Mutating a nanobody against RfaH

The target was the transcription antitermination protein RfaH from Eubacteriales, possibly a single domain of it. The binding site spread over a helix, the loop following it, and nearby strands and loops.

Target sequence: MNWYILFVFSNRAKKIRDLLISNNIESFIPLYEYYHRSTKSLQLKPLFPNYLFVKTRMEIGEFYDFLRTLSEKSNSLIKLLDKPDVSALKQTEIQMLEHLMDPTYIVRMSIAYLENRKAIIVKGPLKFFQDNIVKVDKHDRVAYLDLVFMEHRIKLGLQLIRRE

Starting nanobody sequence: EVQLQASGGGLVQAGGSLRLSCAASGSILDYIVMAWYRQSPGKERELVAKSSGGATSYADSVKGRFTISNDAAKNTVDLQMNSLKPEDTAVYYCNAIVLINRDGEDIIIEVWGQGTQVTVSS

Modelled complex:
């Protein structure tokens, strides 16, 4: 199973996703939990804005040709697919994401306490990446990671608690 | 505000079938994930079936017996449960990840339905 990422403008992401799904291509948008301070609640937002993820057995050349064929049939709304910005994920990137995401493609907020100025993960996906945490923002409930994924710095939800 | 309503639970003999339905109310712009979970007494809640990104997946314990599907006519997400076993006895919950508009802003939220009891007698 290969994973591809497709660059899409946010206002077209749903239509492109639905078009791929209607052609039996699994397509999804990874999300993460974040703390919305003004409402004091958890919400979800895209982990990688403007990227649509695709799972298929097609090789990159086949997938590229499929997208061009799909663009030709659709007439106008997805002309973007004529010259798609597509990248294949490396196996290490897929494994990293599979460790982070739950079965619904959500990176859940991790729970940690501080010990010797380090976050010790009690619960959540950051347990696999504890040594990659470079900064914690207690008030925004965010951890900043030194993980490389498509040259983007990753930040994820992390709530600090007191040690019981 | 978005609410989910699960229905279709009940008492059934082992080997029987039930169909659960999950109906959403409220203004929803997009359904990103739809799922069914269950919880037996004294156990943690477990994912039973999901539909996400045009793909379906199932817990190993229900593969081949349960089917998640979308009923466009009723605007529901259904769980068809066949060949039921006493071990399937649980409260079943529907869950969705949805895009909504709140005060002019598009936001993504997780919503849970109230549970519906399924009891399978031997």
């Amino acid at each position: 199973m290969n994973w591809y990422i497709l660059f899409v403008f946010s206002n077209r992401a749903k239509k492109i996703r639905d078009l791929l799904i209607s052609n039996n291509i699994e397509s999804f948008i990874p999300l993460y939990e974040y703390y919305h301070r003004s409402t004091k609640s958890l919400q979800l937002k895209p982990l990688f804005p403007n990227y649509l993820f695709v799972k298929t057995r097609m090789e990159i050349g086949e997938f590229y040709d499929f997208l061009r064929t799909l663009s030709e049939k659709s007439n106008s709304l997805i002309k973007l697919l004529d010259k798609p910005d597509v990248s294949a994920l490396k196996q290490t990137e897929i494994q990293m994401l599979e460790h982070l995401m739950d079965p619904t493609y959500i990176v859940r907020m991790s729970i940690a306490y501080l010990e010797n100025r380090k976050a010790i993960i009690v619960k959540g996906p950051l347990k696999f990446f504890q040594d990659n945490i470079v900064k914690v923002d207690k008030h925004d409930r965010v951890a900043y990671l030194d993980l490389v994924f498509m040259e983007h710095r990753i930040k994820l939800g992390l709530q600090l608690i007191r040690r019981e | 505000e978005v609410q989910l309503q699960a229905s279709g639970g009940g008492l059934v003999q082992a080997g029987g079938s039930l169909r659960l339905s999950c109906a959403a109310s409220g203004s929803i712009l997009d359904y990103i994930v739809m799922a069914w979970y269950r919880q037996s007494p004294g156990k943690e809640r477990e994912l039973v079936a999901k539909s996400s990104g045009g793909a379906t997946s199932y817990a190993d314990s229900v593969k081949g017996r349960f089917t998640i599907s979308n009923d466009a006519a009723k605007n529901t997400v259904d769980l068809q449960m066949n060949s039921l076993k006493p071990e399937d006895t649980a409260v079943y919950y529907c869950n969705a990840i949805v895009l909504i508009n709140r005060d002019g802003e598009d936001i993504i939220i997780e919503v849970w339905g109230q549970g519906t009891q399924v009891t399978v007698s031997s």

Numbering is sequential along each chain, not by an antibody scheme. The target's helix presented K14, R17, D18 and I21, and the loop ran from N24 to I29. Strands contributed L31, E33 and L44, and a further stretch spanned P103 to R108. The nanobody began with CDR1 near the helix, CDR2 by the loop and CDR3 on the strands. Each variant was built on the best design so far, called the reference, and compared with it. All structures and outcomes here are computed predictions, and none was tested experimentally.

The first variant combined S52->Q, G53->A and E110->K, which were predicted to impair binding severely. In the reference, the binder's S52 lay against target Y105, G53 made a backbone hydrogen bond with target S27, and E110 formed a salt bridge with target R108. The variant could not be placed reliably. A lysine facing an arginine may have been repelled, or CDR2 may have become crowded.

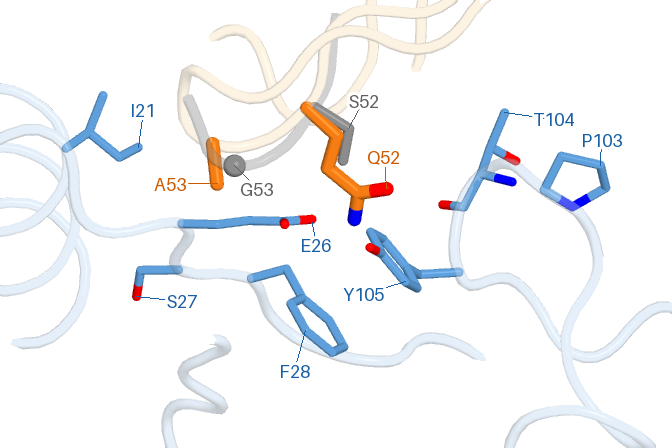
G53->A and S52->Q laid onto the reference pose near target S27 and Y105, with old side chains gray, new ones orange and target residues blue. These views use one predicted model apiece and draw its polar contacts as dashes; the text counts only contacts that most of the models share.

S52->R, I107->S and I109->N appeared highly detrimental to modelled binding. No dependable pose emerged. The two CDR3 isoleucines had only grazed target Q43 and L44, so the long arginine replacing a small serine beside target Y105 was a plausible cause, although a change in the shape of CDR3 was also possible.

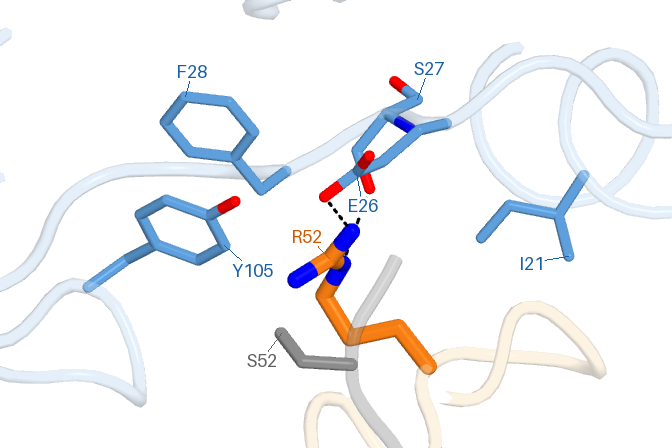
S52->R with target I21, E26, S27, F28 and Y105.

With L29->I, G54->K and I108->T, the nanobody was expected to bind far worse. Its threonine at 108 kept the isoleucine's packing and backbone hydrogen bond with target L44 but no longer reached target L31. Binder positions 29 and 54 went from marginal contact to nothing steady. On either side of the new lysine, G53 lost its bond to target S27 and A55 left target E26, suggesting that CDR2 had been disturbed.

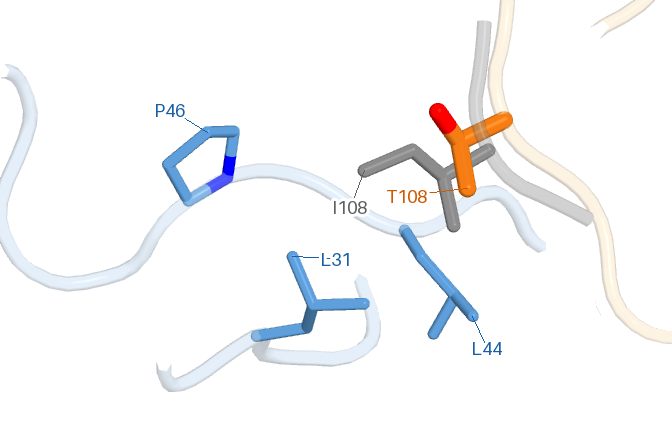
I108->T with target L31, L44 and P46.

Given V33->I, S52->N, I107->V and I108->E, predicted binding rose. The binder's I33, a carbon larger than valine, kept target T104 and also reached Y105. N52 traded the serine's packing on Y105 for hydrogen bonds to target R17 and the S27 backbone, a role suited to an amide that can both accept and donate. In CDR3, V107 made no steady contact, and E108 retained target L31 while letting go of L44. The pose shifted, and the binder's D30 lost its salt bridge to R17 and G53 its bond to S27. No single mutation could be credited, and all four passed into the new reference.

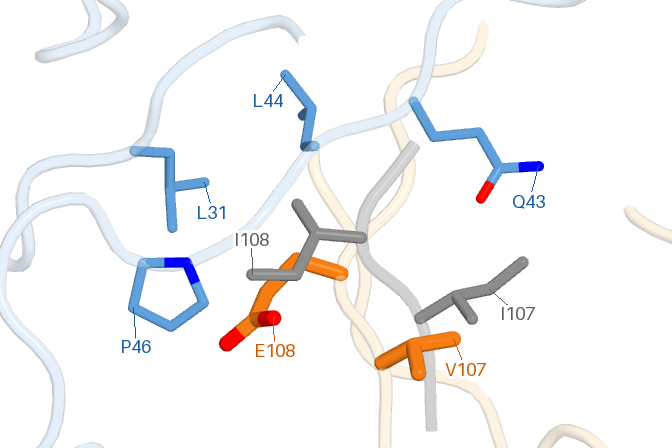
I108->E and I107->V with target L31, Q43, L44 and P46.

I32->R, N52->Y, I109->M and E110->D appeared to weaken computed binding greatly. The binder's Y52 hydrogen bonded to target R17 and the I29 backbone and packed against R17, I21, F28 and Y105, while positions 109 and 110 kept their partners. However, R32 put a positive charge beside target R17, where isoleucine had packed. The pose moved, separating binder I33 from target Y105 and binder E108 from target L31. Repulsion and displacement may have outweighed the new contacts.

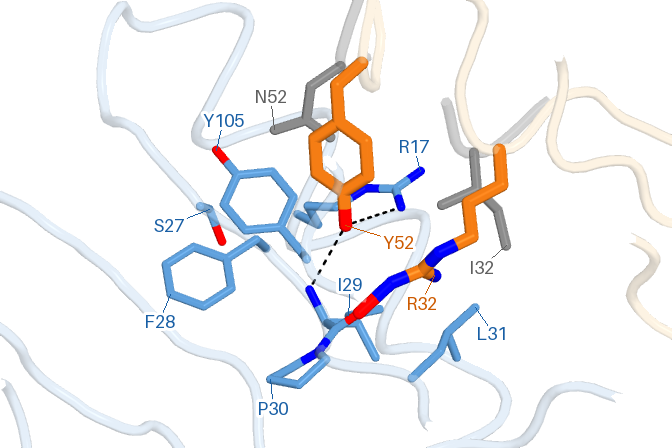
N52->Y and I32->R with target R17, F28, I29, L31 and Y105.

N52->Y, this time with G53->A and E110->Q, was predicted to be very harmful to binding. The variant had no trustworthy pose to inspect. It gave up the amide that linked target R17 and S27, along with the charge that paired with target R108, and either loss could have mattered.

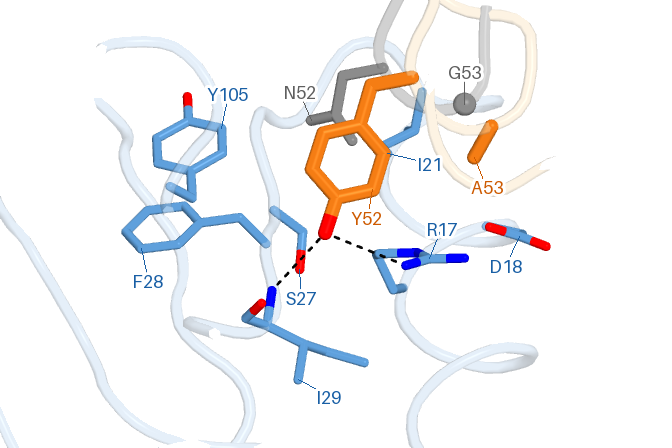
N52->Y and G53->A with target R17, I21, S27 and Y105.

With I32->N, A55->I and I109->T, the nanobody was expected to bind better. Its A55 had scarcely reached target I21, whereas I55 packed against I21, N24 and E26, plausibly filling space where the helix meets the loop. N32 hydrogen bonded to target R17 through its side chain, replacing the isoleucine's packing and backbone bond, and binder D30 regained its salt bridge to R17. T109, like its predecessor, only brushed target L44. All three mutations were carried forward.

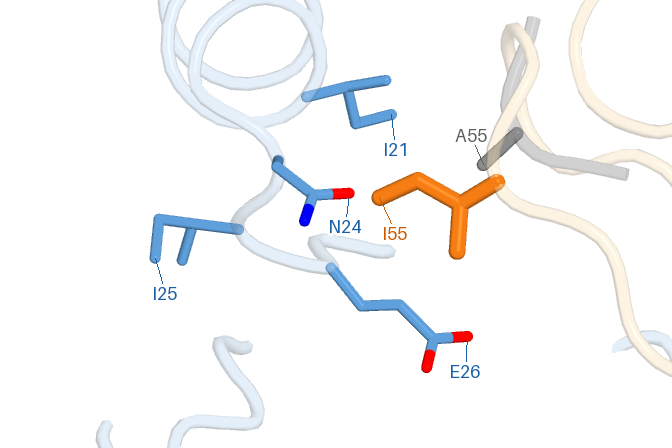
A55->I with target I21, N24, I25 and E26.

Given D30->W alone, modelled binding rose. The aspartate had paired with target R17 but also sat near the like-charged D18. Tryptophan spread its ring across target K14, R17 and D18 and donated a hydrogen bond to D18. Elsewhere, the binder's N32 backbone and N52 side chain picked up bonds to R17, and E108 settled against target L44. Broad packing and relief from repulsion were probably worth more than the salt bridge: charged residues such as lysine and arginine have long carbon stems on which a ring can rest. This variant became the reference.

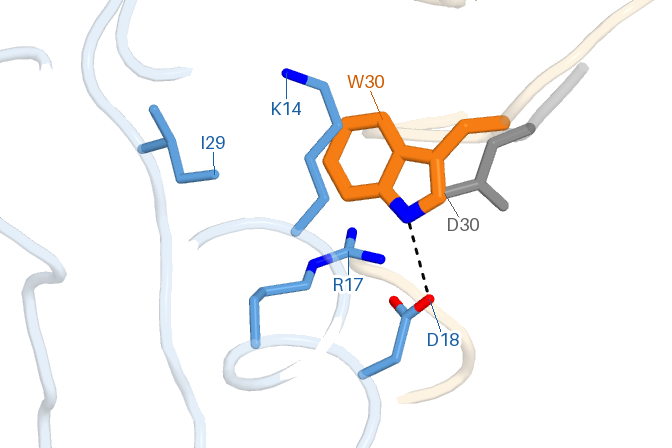
D30->W with target K14, R17, D18 and I29.

G53->T, I55->M and L99->A were predicted to impair binding. CDR2 actually gained contact, as T53 packed on target I21 and M55 added target I25 to the isoleucine's partners. But shortening the binder's L99 removed its contact with target K14, and W30 lost its hold on target R17 and D18. The losses along the helix seemed to outweigh the gains, and the reference stood.

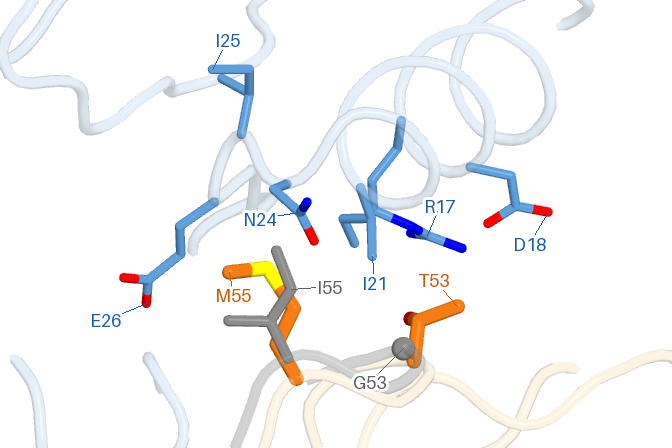
I55->M and G53->T with target I21, N24, I25 and E26.

I33->L, N52->K, G53->N and E108->S appeared strongly detrimental to computed binding. The variant found no reliable placement. Lysine at 52 would have brought a positive charge toward target R17, and serine at 108 removed a glutamate that, in this reference, formed a salt bridge with target K14. Both were plausible causes, though neither was isolated.

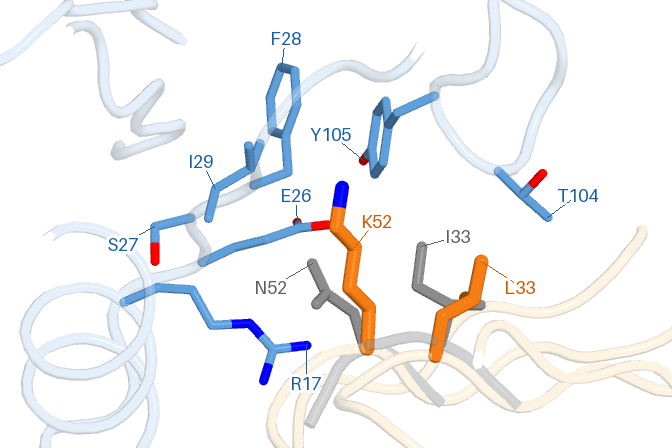
N52->K and I33->L laid onto the reference pose near target R17, S27, T104 and Y105.

With N32->S, N52->K, G53->D and L99->T, the nanobody was expected to bind much worse. Its pose was too uncertain to give new contacts. Judging from the old ones, lysine again displaced a hydrogen-bonding partner of target R17, and threonine offered less nonpolar surface to target K14 than leucine had.

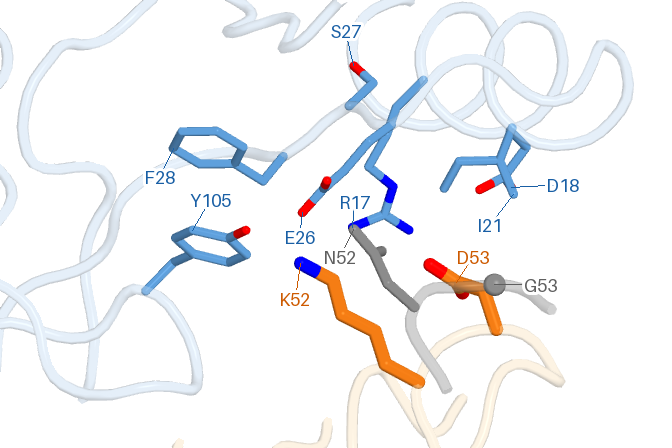
N52->K and G53->D with target R17, D18, I21, E26 and S27.

Given I33->F, K50->Y, N52->E and I55->V, predicted binding dropped steeply. No convincing complex was obtained. Glutamate might look like a natural partner for target R17, but it cannot donate a hydrogen bond to a backbone carbonyl as asparagine can. The variant also replaced the binder's K50, which had bonded to target Y105 and the P103 backbone, and introduced two rings beside that stretch.

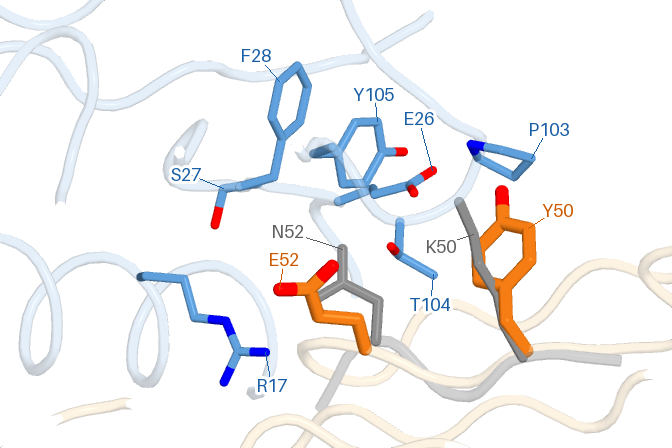
N52->E and K50->Y laid onto the reference pose near target R17, S27, P103 and Y105.

Y31->F appeared to have essentially no effect on modelled binding. Both residues hydrogen bonded to target R17 through the backbone, so the tyrosine hydroxyl probably contributed little to the interface. The reference kept Y31.

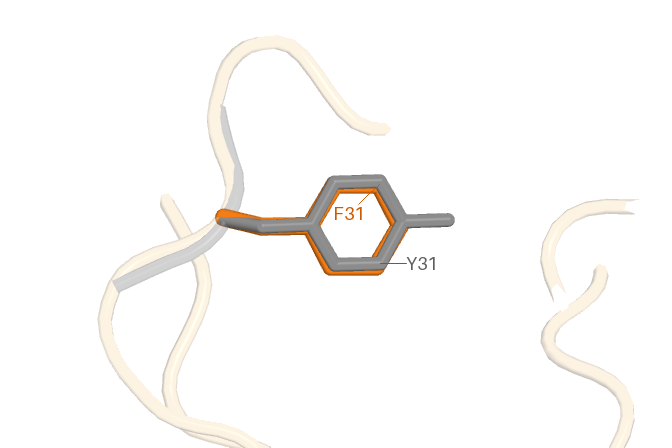
Y31->F, with no target residue close enough to be drawn.

W30->Y, I33->Y and I55->V were predicted to be highly detrimental to binding. The variant lacked a credible pose. Smaller side chains at binder positions 30 and 55 may have covered less of the target's helix and loop, while tyrosine may have been too bulky where I33 had met target T104 and Y105.

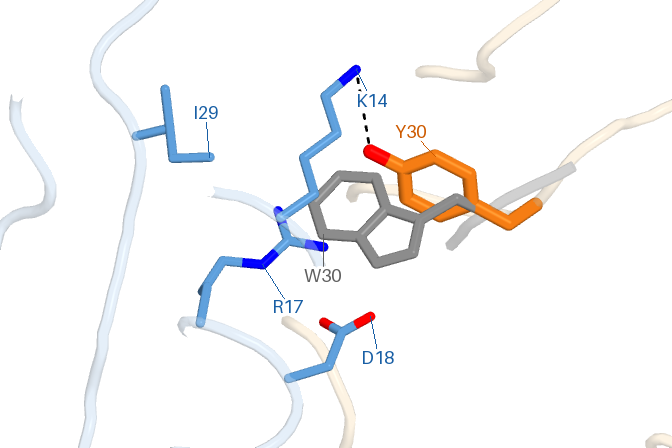
W30->Y with target K14, R17, D18 and I29.

With K50->F, N52->F and I97->M, the nanobody was expected to bind far worse. Its position on the target was unresolved. Phenylalanine side chains could make none of the hydrogen bonds supplied by the binder's K50 and N52, which offered a likely explanation. Methionine might also have fitted less well than I97 against target T104 and I106.

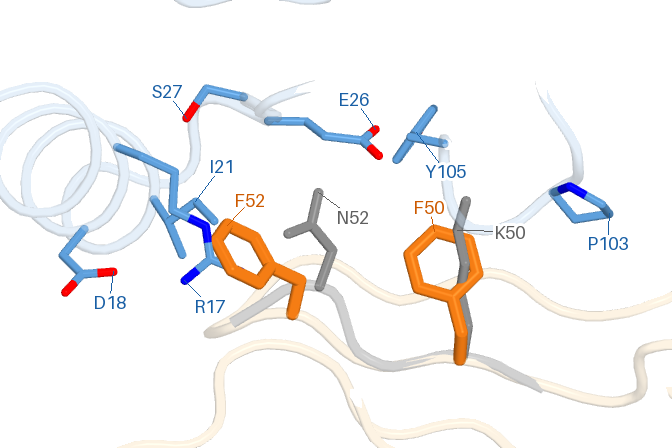
N52->F and K50->F laid onto the reference pose near target R17, S27, P103 and Y105.

Given I33->F by itself, computed binding dropped sharply. Phenylalanine lay against target T104 and Y105 just as isoleucine had, and the losses came elsewhere. The backbones of binder Y31 and N32 no longer bonded to target R17, and K50 lost its bond to target Y105. The larger ring probably pushed its neighbors out of position, showing how a mutation can keep its own contacts and still be costly.

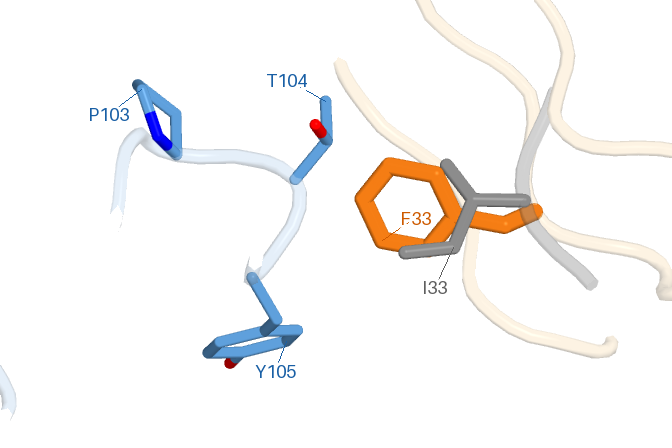
I33->F with target P103, T104 and Y105.

W30->D, K50->F, N52->H and I55->K were predicted to impair binding severely. The binder's F50 packed along target P103 to Y105 without the lysine's hydrogen bonds. H52 kept a bond to target R17 and added packing, but lacked the bond to S27. D30 and K55 only skimmed surfaces that tryptophan and isoleucine had covered, and the CDR1 backbone bonds to R17 disappeared. The added ring contacts evidently did not compensate.

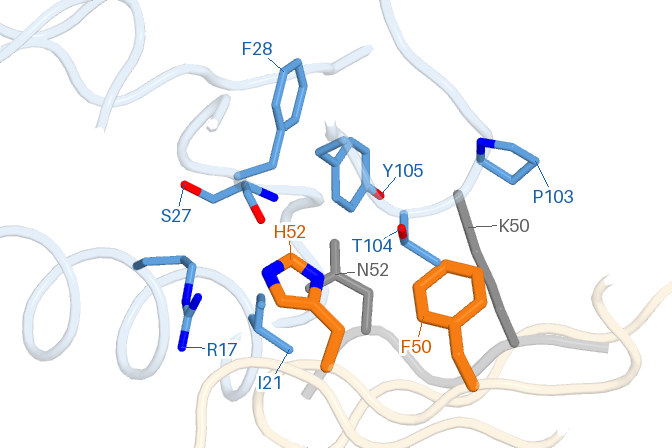
N52->H and K50->F with target R17, F28, P103, T104 and Y105.

G53->Y on its own appeared very damaging to modelled binding. Glycine had made only glancing contact with target R17 and I21, yet with tyrosine the nanobody could no longer be placed with confidence. There may have been no room for a ring, or CDR2 may have needed a backbone shape that glycine adopts most easily.

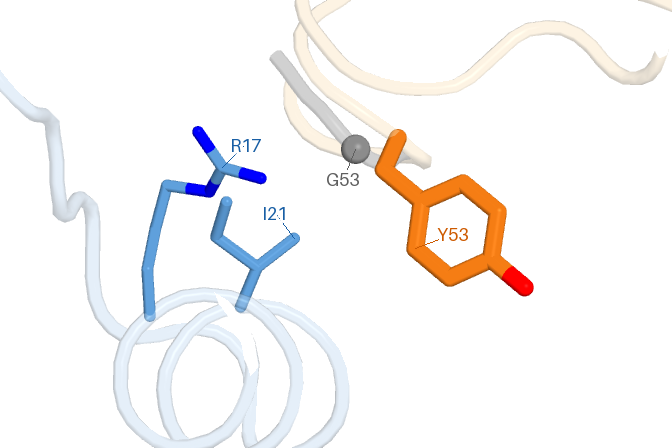
G53->Y with target R17 and I21.

The best design was therefore the reference established by D30->W. It carried D30->W, I32->N, V33->I, S52->N, A55->I, I107->V, I108->E and I109->T. Its interface was modelled with confidence, and it was predicted to bind far better than the starting nanobody.

Final sequence: EVQLQASGGGLVQAGGSLRLSCAASGSILWYNIMAWYRQSPGKERELVAKSNGGITSYADSVKGRFTISNDAAKNTVDLQMNSLKPEDTAVYYCNAIVLINRDGEDVETEVWGQGTQVTVSS

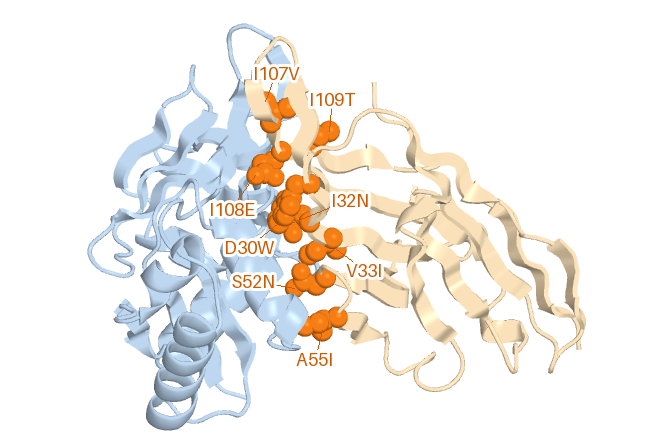
The final complex, with the target pale blue, the binder pale orange and side chains that differ from the start as orange spheres.

Along the target's helix, the predictions favored packing and neutral hydrogen-bonding partners for R17. Tryptophan at binder position 30, the only gain isolated by a single mutation, covered target K14, R17 and D18, while the binder's N52 and the backbone at 31 and 32 bonded to R17. Around this core, the favored binder had isoleucine at 33 against target T104 and Y105, isoleucine at 55 against target I21 and the loop, and lysine at 50 bonding to target P103 and Y105. Its aliphatic L47, I97 and L99 added packing, and its glutamates at 108 and 110 paired with target K14 and R108, respectively.

The predictions argued most directly against aromatic rings at binder positions 33 and 53, where isoleucine and glycine were preferred. They also disfavored anything larger than asparagine at 52, positive charge near target R17, and rings in place of the binder's K50, although that evidence came only from combined mutations. Extra contact was a poor trade in these models when it came with a looser hold on the target's helix.